# Substitutions in a minibinder against Halomonas FliT

The starting design is a helical minibinder of 84 residues that lays its first two helices against the flagellar protein FliT from Halomonas. Every structure and outcome here is a prediction, with no binding measurements behind it.

Target sequence: MTADAPSPQDVVAGYEALLLQTRRMLEATDRQEWETLVSYESDYVLQTRRLRRLDETVPLTDAHRRRKAELIEHILENNLRVRDRLVVRRDELGELIGTTRRQRNLSRAYGVQPVSTAHLHTPTSDDTSHT

Starting binder: MSIKKLIKIFGKATAELWLEYLEYVANNPKGSSGVMEKLLKDFLKLMFKELSNDPELLKDVKKVEKIKEELEKILEKYRKKKKK

A model of the two together, with the target as the first chain:
């Protein structure tokens, strides 16, 4: 009697909640609230894991599977928009950092650098790993 | 928290949803026109961009490459079926 067996409606409601979560992530990226976005993404990952486990135990009808696929399509659309905004932001930060390093590298290695094999961007030594 | 870590976490959870979506679309081809292909192309484009910038993501690359190969095989089969 602790908990009723999950139903196909519980699975669909889980995907609906996941869609709402991706909308919250989009809103956080719009407002550049990166700490909030980290929290929302952690919840998204946990929600997805729980939903997968639930989904594996609950047989769905064809109608529920169709609705699930429609929800997943929208979830994936929002995920791509969030990720695209993250990649754009990372590229903006990388350009600021790269420009500063390029000025320092040119000042230090002026007239010594041969034509780089990796085109214009290859820094001589930026392998300071922080991970 | 770095942006690279966010993209890594988000892509892993999302990859499982992609597999489920693609399996459904493969079984229901009438509804699988340009939306699925556009979404997948955009997803793979972003994943490849991330892989070129992060060596730790390379540990997951083989899984992503396998998914990409399976998808490309499915798409080629559909295109050949339609050309007949």
């Amino acid at each position: 009697m602790t908990a009723d067996a999950p139903s196909p409606q519980d699975v669909v409601a889980g995907y609906e909640a996941l869609l709402l979560q991706t909308r919250r992530m989009l809103e956080a990226t719009d407002r550049q609230e990166w700490e909030t976005l980290v929290s929302y993404e952690s919840d998204y990952v946990l929600q997805t894991r729980r939903l997968r486990r639930l989904d594996e135990t609950v047989p769905l009808t064809d109608a529920h599977r169709r609705r699930k696929a429609e929800l997943i399509e929208h979830i994936l659309e929002n995920n791509l928009r969030v990720r695209d905004r993250l990649v754009v932001r990372r590229d903006e930060l990388g350009e600021l950092i790269g420009t500063t390093r390029r000025q320092r590298n040119l000042s230090r290695a002026y007239g010594v650098q041969p034509v780089s094999t990796a085109h214009l961007h290859t820094p001589t030594s930026d392998d300071t790993s922080h991970t | 928290m770095s942006i690279k870590k966010l993209i890594k976490i988000f892509g892993k959870a999302t990859a499982e949803l992609w597999l489920e979506y693609l399996e459904y679309v493969a079984n229901n081809p009438k509804g699988s026109s340009g939306v699925m292909e556009k979404l997948l192309k955009d997803f793979l484009k972003l994943m490849f961009k991330e892989l070129s910038n992060d060596p730790e993501l390379l540990k997951d690359v083989k899984k992503v490459e396998k998914i990409k190969e399976e998808l490309e095989k499915i798409l080629e089969k559909y295109r050949k079926k339609k050309k007949k």

On binder helix 1, F10 sits among target M25, Y44, N79, V82 and R83, while L17, W18 and Y21 cover a patch around target I72 and L76. Helix 2 runs along the target from E73 to R90.

1. T14→L/V35→I ranks far lower than the starting design, which remains the current lead. In the lead, T14 on helix 1 hydrogen-bonds to target Y44 and N79, and V35 on helix 2 rests against target E73. Leucine cannot make those hydrogen bonds, a plausible cost, but the variant has no reliable placement to inspect.

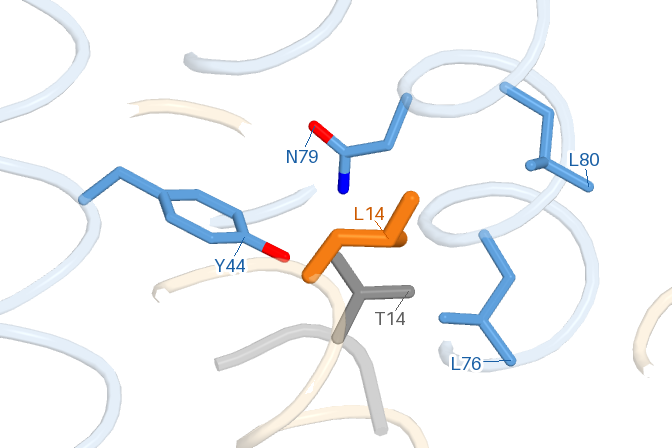
T14→L near target Y44, L76, N79 and L80, with the old side chain gray, the new one orange and target residues blue. Throughout, dashed lines are the polar contacts of just the one model drawn; the text follows the consensus of the predictions, so the two can differ.

2. L6→R/F10→Y/E20→Q/E50→V is predicted to bind far more weakly, and its position is uncertain. It removes the charges that pair binder E20 with target K68 and binder E50 with target R90. It also adds polarity at F10 and at L6, which lies against target V38 and E41. Any of these could contribute.

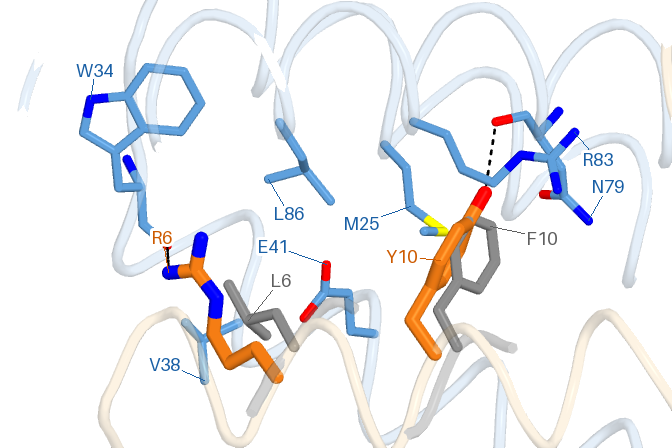
F10→Y and L6→R with target M25, V38, E41, N79 and R83.

3. With M36→I/K41→I/L46→F, all on helix 2, predicted binding is weaker. F46 keeps the leucine's contacts with target R83 and V87 but not D84. Binder I36 only grazes target E73, and position 41 makes no lasting contact either way. These small shifts do not clearly explain the drop.

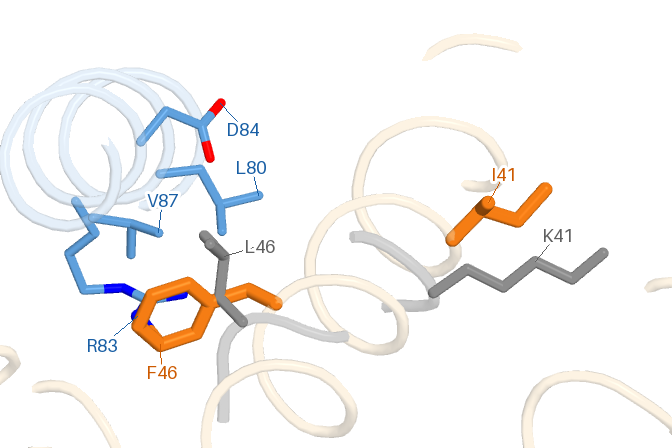
L46→F and K41→I with target L80, R83, D84 and V87.

4. I3→L/F10→Y/D42→R ranks lower. Y10 gains a hydrogen bond to target N79 and contact with E41, but leaves V82. Binder L3 loses the isoleucine's light touch around target L86 and R90, while R42 settles against target L80. The new hydrogen bond may not repay the lost nonpolar contacts.

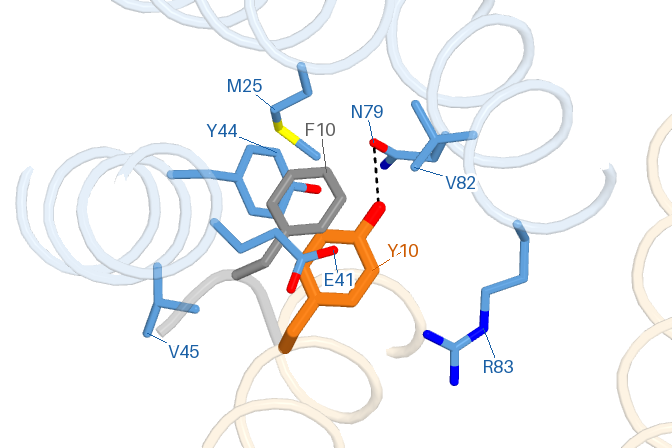
F10→Y among target M25, E41, Y44, N79 and V82.

5. I7→L/T14→E/V35→L leaves predicted binding about the same and is not kept. L7 retains target L86 and V87 and adds R90, and L35 stays on target E73. E14 trades the threonine's hydrogen bonds for a salt bridge with target R83, suggesting that one polar interaction can stand in for another here.

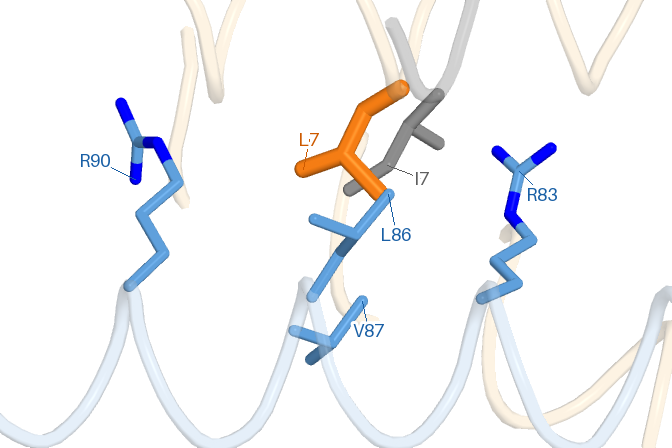
I7→L beside target R83, L86, V87 and R90.

6. E16→Q/W18→G/M47→L/E50→S is predicted to bind more weakly. Binder positions 16 and 50 lose their salt bridges to target R52 and R90, and G18 hardly reaches target L76, which the tryptophan covers. Glycine may also loosen helix 1: binder F10, L17 and Y21 each lose an interaction.

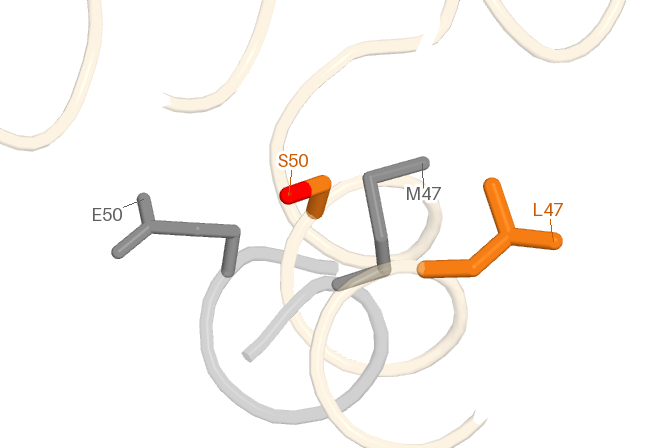
E50→S and M47→L, with the earlier binder overlaid on the variant's pose.

7. For I3→A/L6→M/L39→W/L46→M, predicted binding is much weaker, with no dependable binding mode. In the lead, helix 2 sets L39 against target E73 and E77, and L46 against target R83, D84 and V87. Tryptophan may crowd the first site, though its effect cannot be separated from the others.

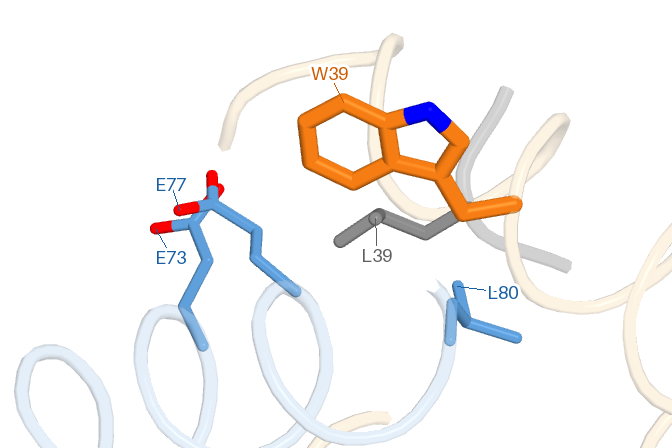
L39→W beside target E73, E77 and L80.

8. I9→F/L17→E/W18→H/L39→F ranks far lower and cannot be placed with confidence. The lead's L17 touches target T48 and I72, and its W18 covers target L76. A carboxylate and a smaller, more polar ring probably suit this largely nonpolar patch poorly.

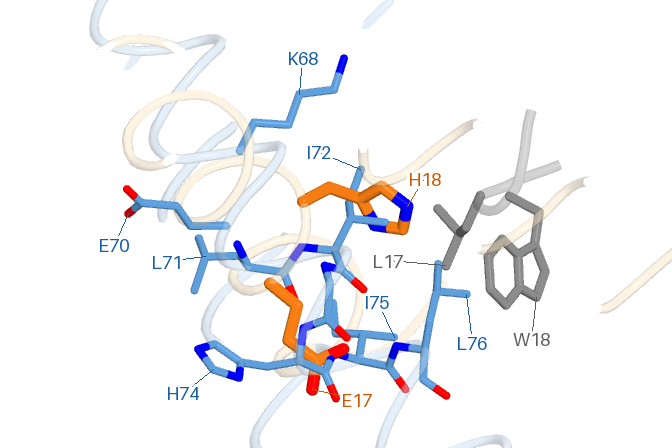
L17→E and W18→H, overlaid on the lead's pose, with target K68, I72, I75 and L76.

9. K4→L/I9→M/A13→N/L17→E is predicted to bind much more weakly, leaving its contacts uncertain. The recurrence of L17→E fits a penalty for burying charge. However, asparagine could also be awkward where the small binder A13 faces target Y44, V45 and T48.

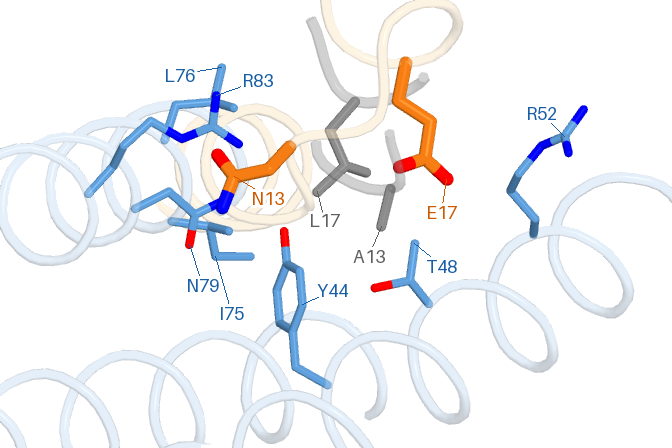
L17→E and A13→N, overlaid on the lead's pose, with target Y44, T48, R52 and I75.

10. I3→T/K49→V ranks far lower, with no trustworthy placement. In the lead, I3 only brushes target L86, R89, R90 and L93, and K49 is similarly loose against target V87 and D91. Such light contacts do not account for so large a loss.

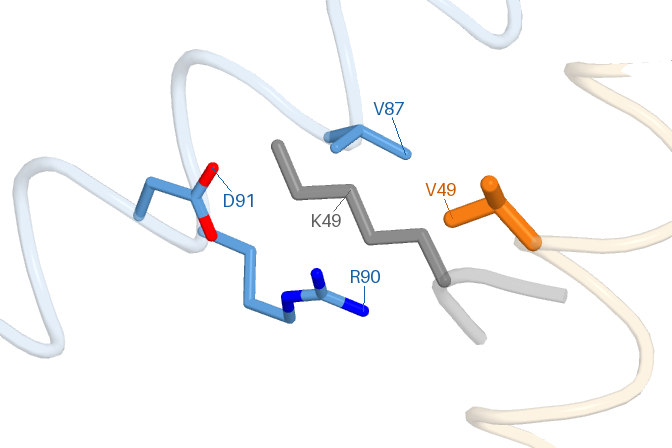
K49→V, overlaid on the lead's pose, with target V87, R90 and D91.

11. T14→Y/L39→K/K49→A gives far weaker predicted binding and an unresolved interface. Tyrosine keeps a hydroxyl, but probably holds it too far out to reproduce the threonine's bonds to target Y44 and N79. Binder K39 offers a charge complementary to target E73 and E77, yet does not rescue the combination.

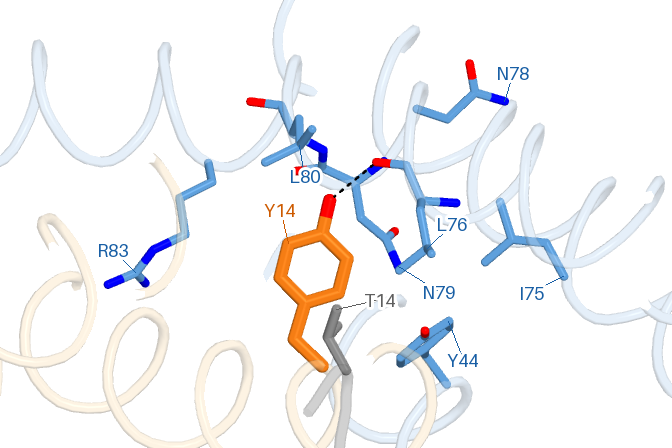
T14→Y among target Y44, L76, N79 and R83.

12. I9→L/T14→F/Y21→F ranks far below the current lead, and its pose is unreliable. The phenylalanines remove the hydroxyls that link binder T14 to target Y44 and N79, and binder Y21 to target E73. Leaving those polar partners unsatisfied is a likely cost.

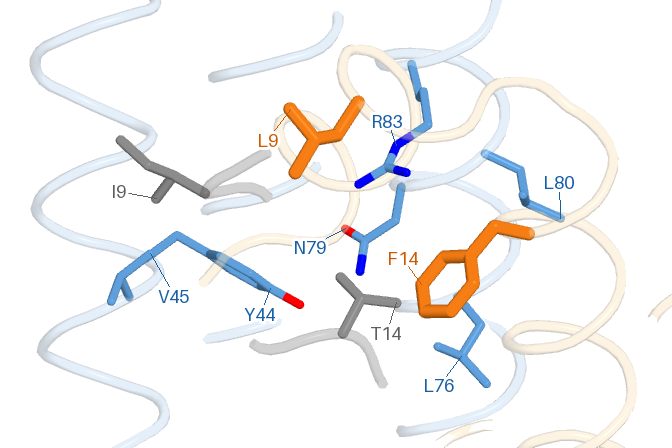
T14→F and I9→L, overlaid on the lead's pose, with target Y44, V45, N79 and R83.

13. I9→R/E69→K is predicted to bind more tightly and becomes the current lead. R9 on helix 1 keeps the isoleucine's contact with target V45, while its charged tip adds a salt bridge to target E41 and a hydrogen bond to S42. Elsewhere, binder F10 gains a backbone hydrogen bond with target E41, and binder K49 engages target D84 and R90. Position 69, on helix 3, has no steady contact before or after, so R9 is the likelier cause, though it is not tested alone.

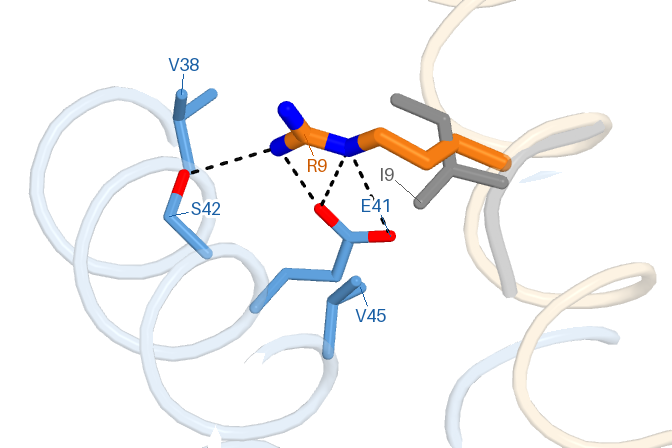
I9→R beside target V38, E41, S42 and V45.

14. I3→Y/Y24→E/L39→M ranks far lower than the new lead and has no convincing placement. In that lead, I3 nestles against target L86, R89 and R90, and Y24 lies across target R65, R66 and A69. Glutamate matches the nearby arginines in charge, but may be a poor replacement for the ring's broad surface.

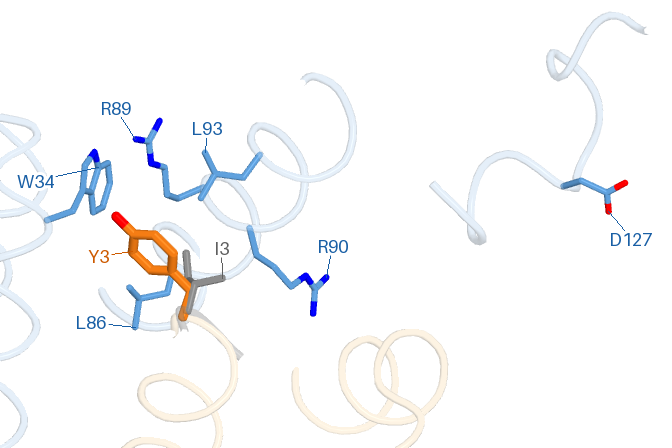
I3→Y with target W34, L86, R89, R90 and L93.

15. With R9→H/T14→V/E50→Y, predicted binding is much weaker and the pose is in doubt. Histidine is shorter and mostly neutral, so it is unlikely to keep the salt bridge to target E41. Valine mimics threonine's shape without its hydroxyl, and Y50 lacks the charge that now pairs with target R83. Several polar links are probably lost together.

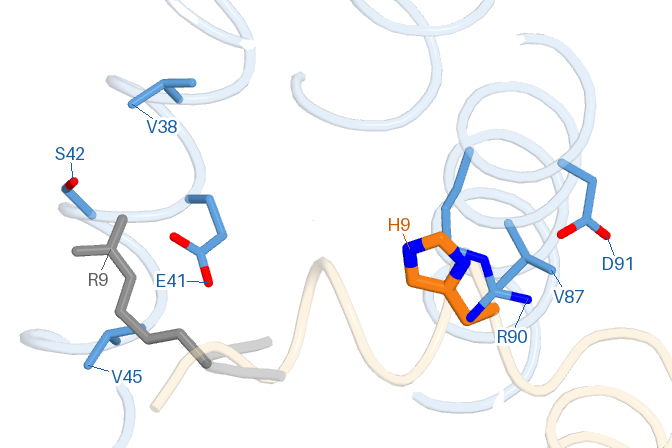
R9→H, overlaid on the lead's pose, with target V38, E41, S42 and V45.

16. Y24→L/S33→Y/K49→R is predicted to bind far more weakly, without a clear placement. Leucine again removes the ring lying on target R65, R66 and A69. Tyrosine may also be a poor fit in the binder's loop, where S33 hydrogen-bonds to target E73. R49 at least preserves the charge that pairs with target D84.

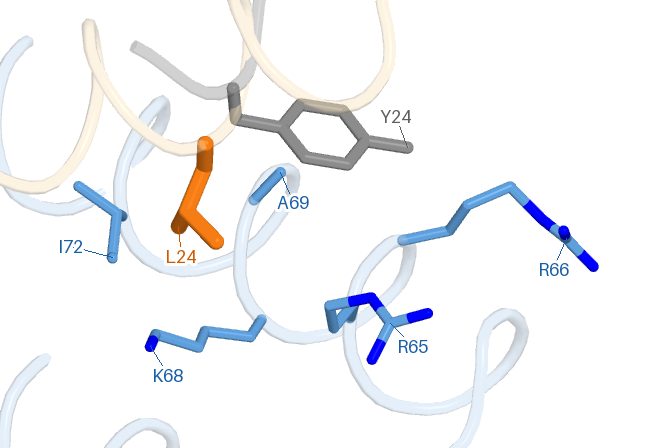
Y24→L with target R65, R66, K68, A69 and I72.

17. E16→Q/V35→K/L46→F ranks higher and is carried forward as the current lead. K35 replaces the valine's contact on target E73 with a salt bridge to E77. Binder M36 now meets target E73 and L76, and binder L17 reaches target I75. Losses include position 16's salt bridge to target R52, position 46's contact with target D84, and the T14 hydrogen bond to target Y44. Since Q16 and F46 both appear in lower-ranked variants, K35 is a plausible but unproven source of the gain.

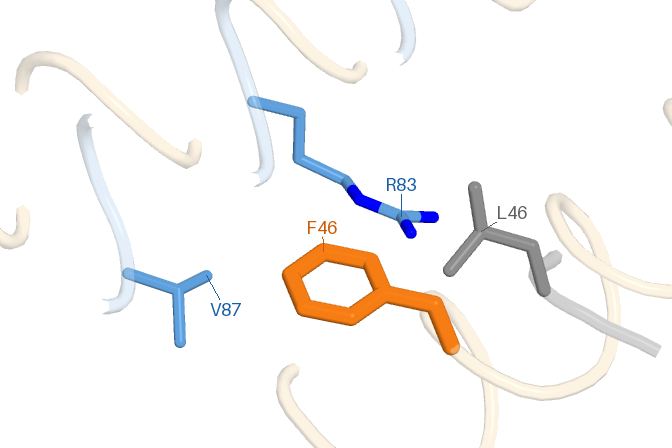
L46→F with target R83 and V87, the earlier binder overlaid on the variant's pose.

18. For A13→T/G31→R/S33→R/L39→I, predicted binding is stronger, and all four substitutions are kept. Loop positions 31 and 33 go from skimming target E73 to forming salt bridges with target E70 and E73 respectively, although R31 also nears the positive target R66. T13 extends its packing from target Y44 to T48, and I39 preserves contact with target E77 and L80. Charge pairing and closer packing may both help.

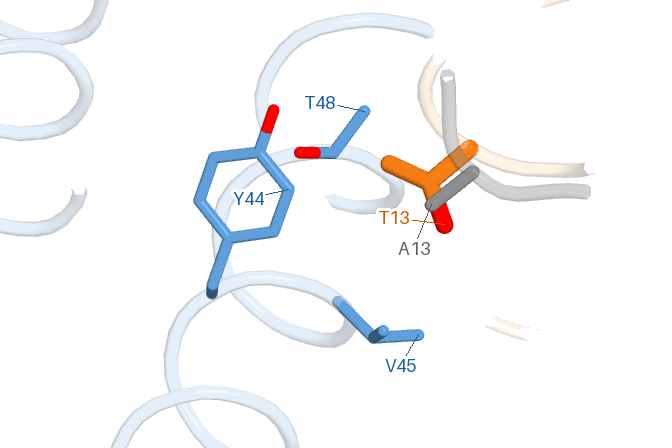
A13→T beside target Y44, V45 and T48.

The best design overall is variant 18, which carries I9→R/A13→T/E16→Q/G31→R/S33→R/V35→K/L39→I/L46→F/E69→K. It ranks far higher than the starting design, and its interface is predicted with confidence.

Final binder: MSIKKLIKRFGKTTAQLWLEYLEYVANNPKRSRGKMEKILKDFLKFMFKELSNDPELLKDVKKVEKIKKELEKILEKYRKKKKK

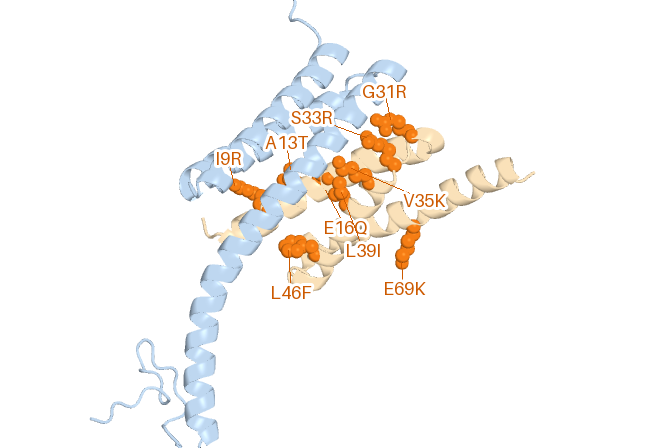
The whole final complex, with the target pale blue, the binder pale orange and side chains that differ from the start as orange spheres.

Against FliT, the predictions favor a nonpolar helix 1 face: I3 and I7 near target L86 to L93, F10 by target M25 and V82, L17 against target L18 and Y44, and aromatic W18, Y21 and Y24 along target R65 to L76. Position 14 appears to need a polar, nonaromatic side chain by target N79, with threonine retained and glutamate tolerated. Helix 2 adds packing through M36, I39 and F46.

Around this core, the predictions favor complementary charges. Binder R9, R31, R33 and K35 pair with target E41, E70, E73 and E77, while binder E20, D42 and E50 pair with target K68, R83 and R90. They disfavor nonpolar or aromatic residues at binder position 14, glutamate at 17, tyrosine at 10, large rings at 39, and replacement of I3, W18, Y24 or E50. Because every variant combines substitutions, each of these preferences remains an inference.